A helical minibinder against an AHH domain-containing protein

The starting design was a 79-residue minibinder that lay against its target, an AHH domain-containing protein from Pseudomonadales, mainly through its third and fourth helices. All structures and outcomes here were computed, with the effect of each change inferred from a predicted complex rather than measured.

Target: MIDPLGLCSSKLNNALGGTTGDHLQAHHVIPEQIWKNHTSFFSAIGLGGDMDKKENGVLMPESEAKAKQMGRMFYHCGSHTKYSEGVDFEVSRISTAYSAGTITDSVARDKIAALQNRNRVLLQAPGVPGITPKRLG

Starting binder: DDEDFEDELKEIYEILEEIIDNDKEFDEEQKESLKKKLEKGKHNKRFITALRILLKEGDIKDAEDLLDTLIILIAIFFD

A model of the two together, with the target as the first chain:
Amino acid sequence: MIDPLGLCSSKLNNALGGTTGDHLQAHHVIPEQIWKNHTSFFSAIGLGGDMDKKENGVLMPESEAKAKQMGRMFYHCGSHTKYSEGVDFEVSRISTAYSAGTITDSVARDKIAALQNRNRVLLQAPGVPGITPKRLG
Amino acid sequence: DDEDFEDELKEIYEILEEIIDNDKEFDEEQKESLKKKLEKGKHNKRFITALRILLKEGDIKDAEDLLDTLIILIAIFFD
């Protein structure tokens, strides 16, 4: 999917310090659909307004060519249903633990931050010499 | 060097398979599916590179973090 940046992408891009025309796209580390599927959880742990903050963002190359130029493993172009399913699983495990009373809201916030940091590390991974970048699917 | 990485990878895979086996949320069919995909990942250079980077820089502190790391990698790289 080629998507001109919408309102949500603009907020995130500003938070990440990006500029229009830099050939990088702001990408939600926890995708917007997943965040919205868990709205009551994020609100309950004090993150209800935080979807577009820099902690939930990464700047991604928008094409294979740009990813090659930058030495990156991944680029973002179109839908990323598989990535979103993986993140949904990760968020759901934390949400379930919080709802069961096994962890506090403070611990849940820490786990969300760690999830965001870990997935940002993944999305920023360097490419493998001799192997083309992969579209984030 | 490459021999050292191969030994390290073998140890990591044993740990990951144990974590899968001990998980209480997945049934046996799901565990088997995860282990098969983990084994396929052994031969995927992007998968192994990403795994290695996450183990080094992903702030993994316990088995739960490691399982979550595996789940996202499998989701991205395999159907």

The binder's helix 3 ran along the target's M73, V121, L122 and the loop from A125 to K134. Helix 4 covered the target's F74, Y83, G86 and F89. The binder's D23, E25, E64 and D68 formed salt bridges with target R93, and its D65 paired with target R118. This design was the first baseline.

Design 1. With D23R, the predicted affinity of the binder for the target rose. The loop aspartate had paired with target R93, which the arginine only grazed. Binder E25 lost its bridge to R93 too, while binder E64 settled against R93 and L67 against target F89. The gain may have come from thinning a crowded acidic cluster and letting helix 4 seat more closely. D23R entered the baseline.

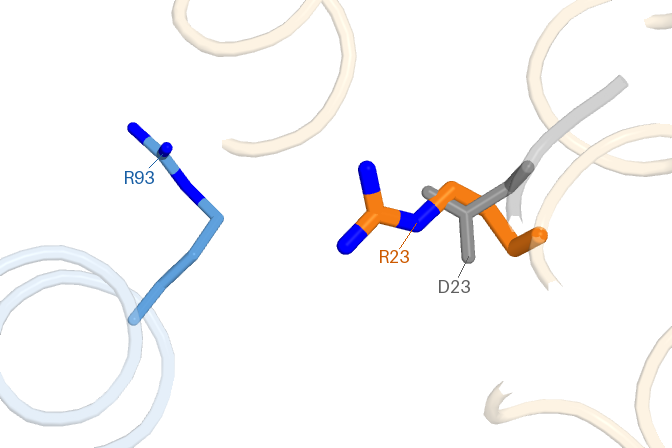
D23R beside target R93, with the old side chain in gray, the new one in orange and target residues in blue. Throughout, dashed lines are the polar contacts of just the one model drawn; the text counts only contacts that most of the models share.

Design 2. For E64D/I71V, the predicted outcome was essentially no change in affinity. Both residues lay on helix 4. The shorter acid still bridged to target R93, and valine still touched target F89, so the slight loss of side-chain length seemed tolerable. Neither change was kept.

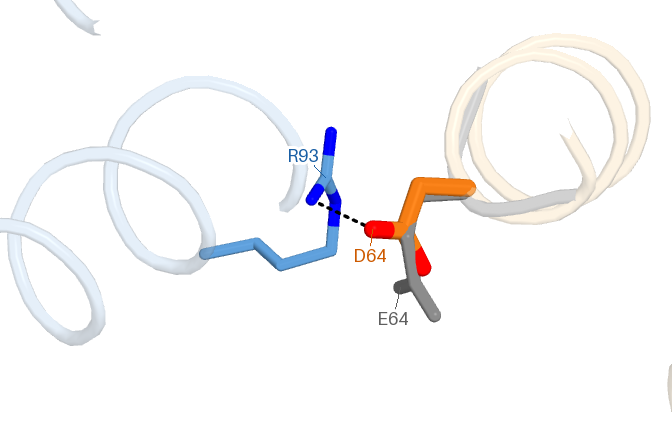
E64D and target R93.

Design 3. The E64D variant, assessed alone, had modelled binding on par with the baseline. Aspartate preserved both the packing and the salt bridge with target R93, probably because a flexible arginine can meet either acid. The baseline stayed as it was.

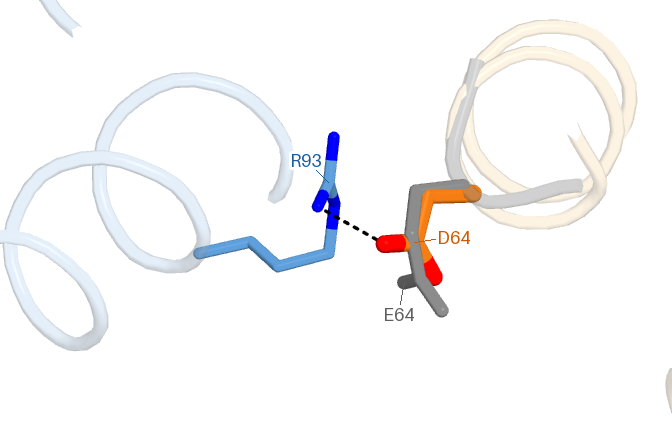
E64D next to target R93.

Design 4. As a result of D59V/E64S, predicted affinity was gained. In the loop before helix 4, D59 had only skimmed target A114, N117 and R118, whereas valine rested on R118, whose long stem suits a nonpolar neighbor. S64 replaced the salt bridge to target R93 with side-chain and backbone hydrogen bonds. Binder D65 also packed against R118, though I72 lost touch with target L122. Neither change was tested alone, so the credit could not be divided. Both joined D23R in the baseline.

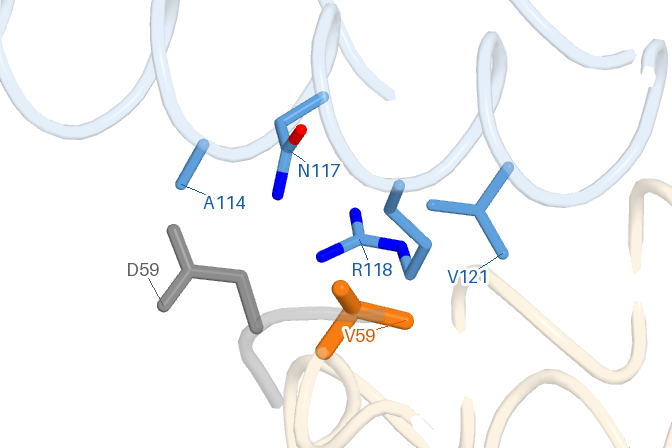
D59V with target A114, N117, R118 and V121.

Design 5. With D68E/L73H, predicted affinity fell sharply, and the binder could not be placed reliably. On helix 4, D68 had bridged target R93 and R118 while lying near the like-charged E90, and L73 had rested on target L122. A longer acid may have fitted poorly, or histidine may have spoiled a hydrophobic contact. Both changes were dropped.

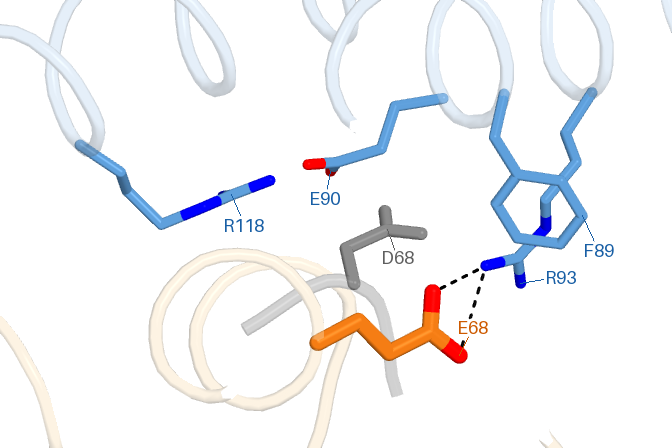
D68E among target F89, E90, R93 and R118.

Design 6. For R46Q/D68N, the expected affinity was about unchanged. On helix 3, glutamine kept arginine's contacts with target M73, I131 and the T132 backbone, but lost K134 and the other hydrogen bond to T132. N68 traded its salt bridges for hydrogen bonds to target E90 and R93. Relief of repulsion from E90 may have offset the losses. The baseline stood.

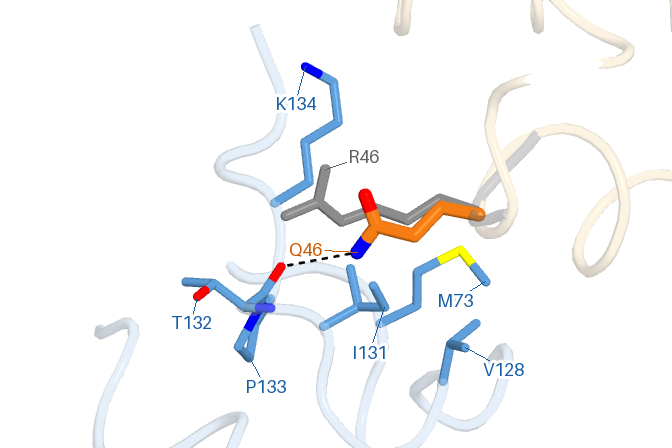
R46Q with target M73, V128 and I131 through K134.

Design 7. The E25D variant was predicted to bind about as well as the baseline. This loop position had made no lasting target contact since D23R, and the shorter acid made none either. It was not retained.

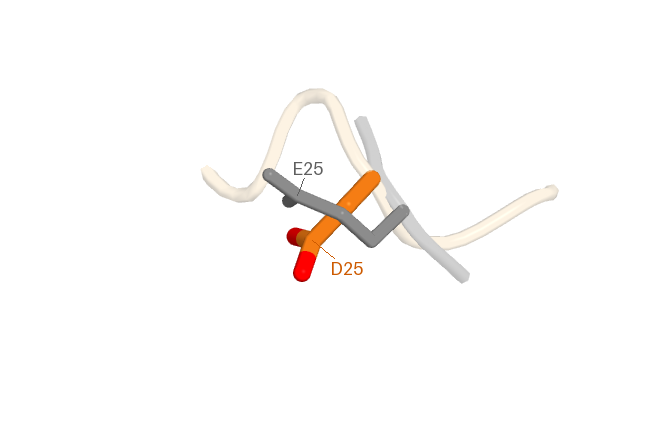
E25D, with no target residue near enough to be drawn.

Design 8. As a result of G41A/E57N, modelled affinity was neither gained nor lost. Position 41, in helix 2, stayed clear of the target. On helix 3, asparagine touched target V121 as glutamate had, suggesting that this contact needed no charge. Neither change was carried forward.

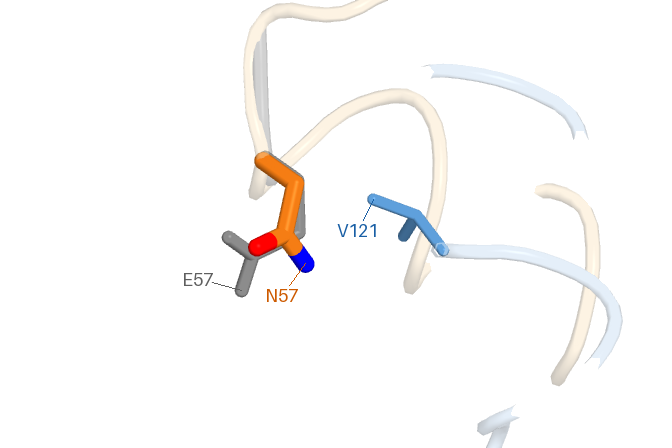
E57N against target V121.

Design 9. With I72W, predicted affinity dropped steeply. Isoleucine had sat on target Y83 and G86, where the glycine lets helix 4 approach closely. Tryptophan reached further, adding target R118, N119 and L122, but binder S64 lost its hydrogen bonds to target R93 and L54 left R118. The large ring probably pushed the neighboring contacts apart. I72 was kept.

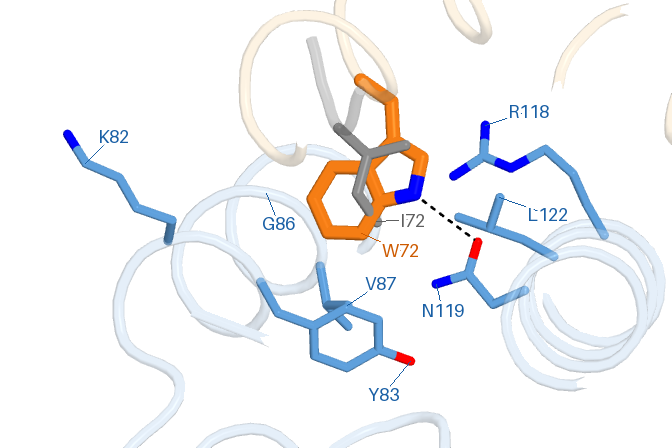
I72W among target K82, Y83, G86, V87, R118, N119 and L122.

Design 10. For V59M, the prediction was no real change in affinity. Methionine extended the loop's contact from target R118 to N117 and V121, while binder D65 stopped packing on R118. The extra reach brought no net benefit, and valine remained.

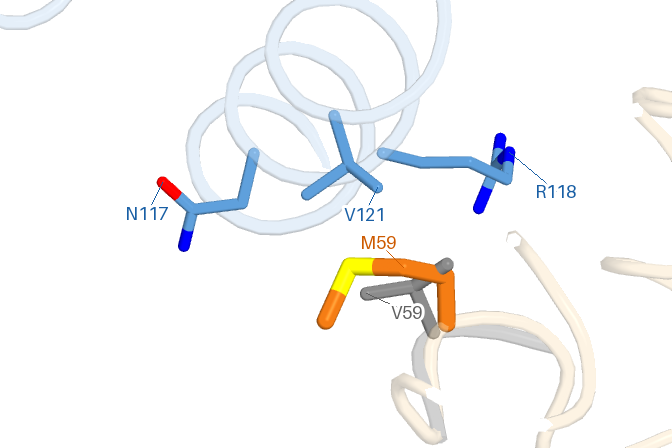
V59M with target N117, R118 and V121.

Design 11. The R46L/A75Q variant matched the baseline in computed binding. Leucine lost arginine's hydrogen bonds to target T132 and its contact with K134, but covered the nonpolar M73, V128 and I131. On helix 4, alanine had hardly reached target K82, whereas glutamine lay against it and hydrogen-bonded to target E85. Gains and losses may have cancelled, and the pair was set aside.

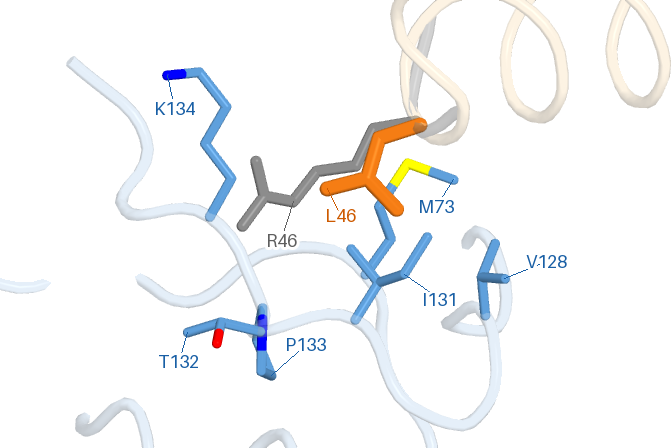
R46L with target M73, V128 and I131 through K134.

Design 12. As a result of I53M/I71L, predicted affinity was lost. On helix 3, I53 had covered target A125 and P126, and methionine moved off P126 toward V121 and L122. L71 still met target F89, but binder L67 no longer did. The binder also lost the L54 contact with target R118 and the S64 backbone bond to R93. The β-branched isoleucines may have fitted better, although neither change was isolated. Both were discarded.

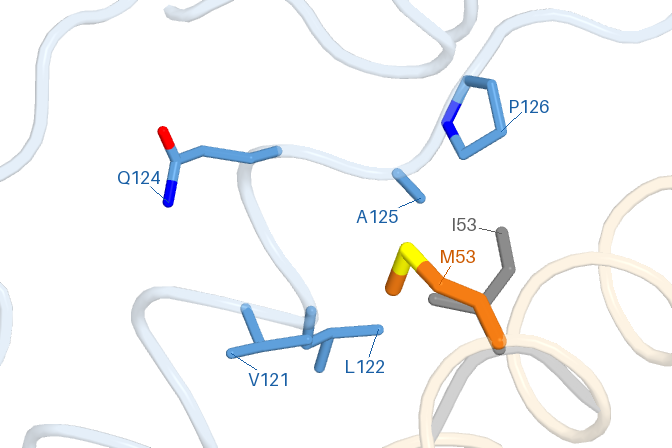
I53M with target V121, L122, Q124, A125 and P126.

Design 13. With R23Q/I71V, expected affinity stayed about where it was. Glutamine removed the positive charge near target R93 and only brushed that residue, while valine again held target F89. This suggested that the benefit of D23R came from losing the aspartate more than from gaining arginine. The baseline was unchanged.

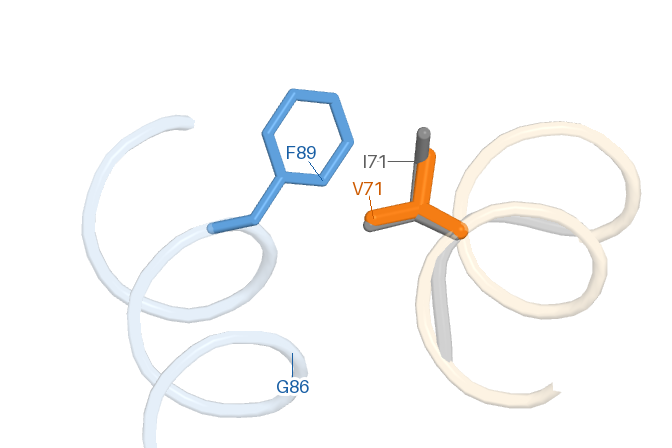
I71V beside target G86 and F89.

Design 14. For I72E/D79N, the predicted outcome was a large loss of affinity, with no dependable binding pose. The terminal D79 had made only glancing contact with target K82, whereas I72 had been seated on Y83 and G86. Burying a charge there, near target E90, was the likelier cause, though the pairing left this unproven. Neither change was kept.

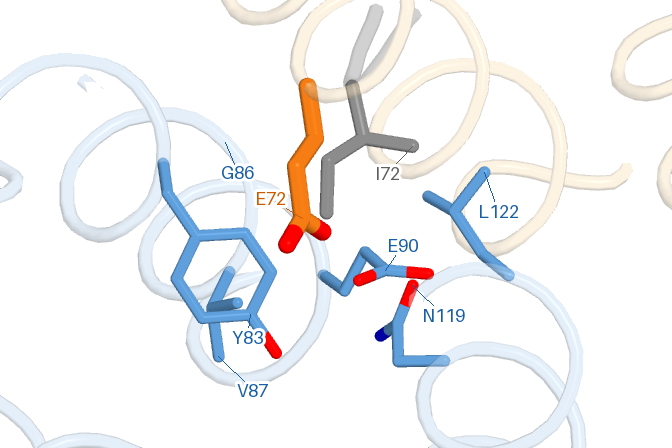
I72E laid onto the earlier design's pose, with target Y83, G86, V87, E90, N119 and L122.

Design 15. The T69E variant was modelled to bind far more weakly than the baseline. On helix 4, threonine had scarcely touched target R118. Glutamate formed a salt bridge with it but also approached target E90, and the binder lost the L54 contact with R118, the L67 contact with F89 and the S64 backbone bond to R93. Repulsion and crowding probably outweighed the new bridge. T69 stayed.

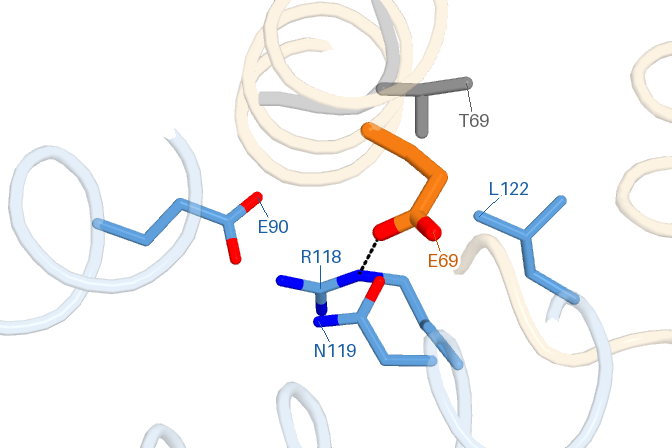
T69E among target E90, R118, N119 and L122.

Design 16. As a result of A50P, much of the predicted affinity was lost. Alanine had rested on target M73, and proline met F74 instead. Binder R46 lost a hydrogen bond to target T132 and came near the like-charged K134, while L73 left target L122. Proline lacks a backbone NH and probably distorted helix 3. The change was dropped.

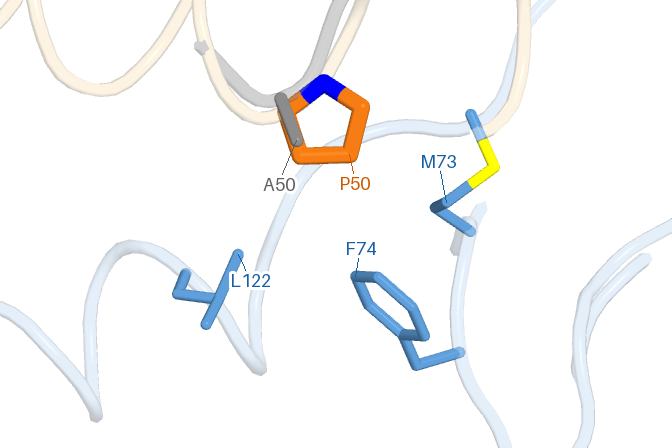
A50P with target M73, F74 and L122.

The best design overall was design 4, carrying D23R/D59V/E64S. Its interface was confidently modelled, and it was predicted to bind more strongly than the start.

Final binder: DDEDFEDELKEIYEILEEIIDNRKEFDEEQKESLKKKLEKGKHNKRFITALRILLKEGVIKDASDLLDTLIILIAIFFD

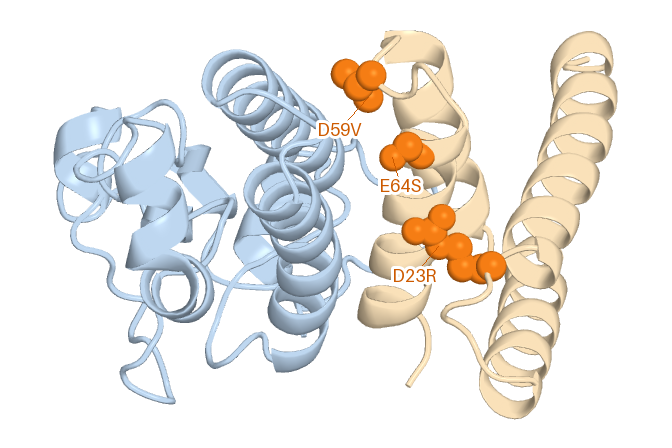
The final complex, with the target in pale blue, the binder in pale orange and side chains that differ from the start as orange spheres.

The predictions favored a closely fitted nonpolar core on intact helices. That meant binder A50 on target M73, I53 on A125 and P126, isoleucine or valine at 71 on F89, I72 on Y83 and G86, and L73 on L122. Binder L54, I76 and F77 completed this surface but were never varied.

Around target R93 and R118, the predictions favored fewer acids than the start carried: arginine or glutamine at binder position 23, and valine or methionine at 59 together with serine at 64. Position 68 accepted aspartate or, alongside R46Q, asparagine, while positions 25, 41, 46 and 57 tolerated the changes tried. The things to avoid were a bulky ring at 72, glutamate at 69, proline at 50 and, less certainly because they came in pairs, a charge at 72, D68E/L73H and I53M/I71L.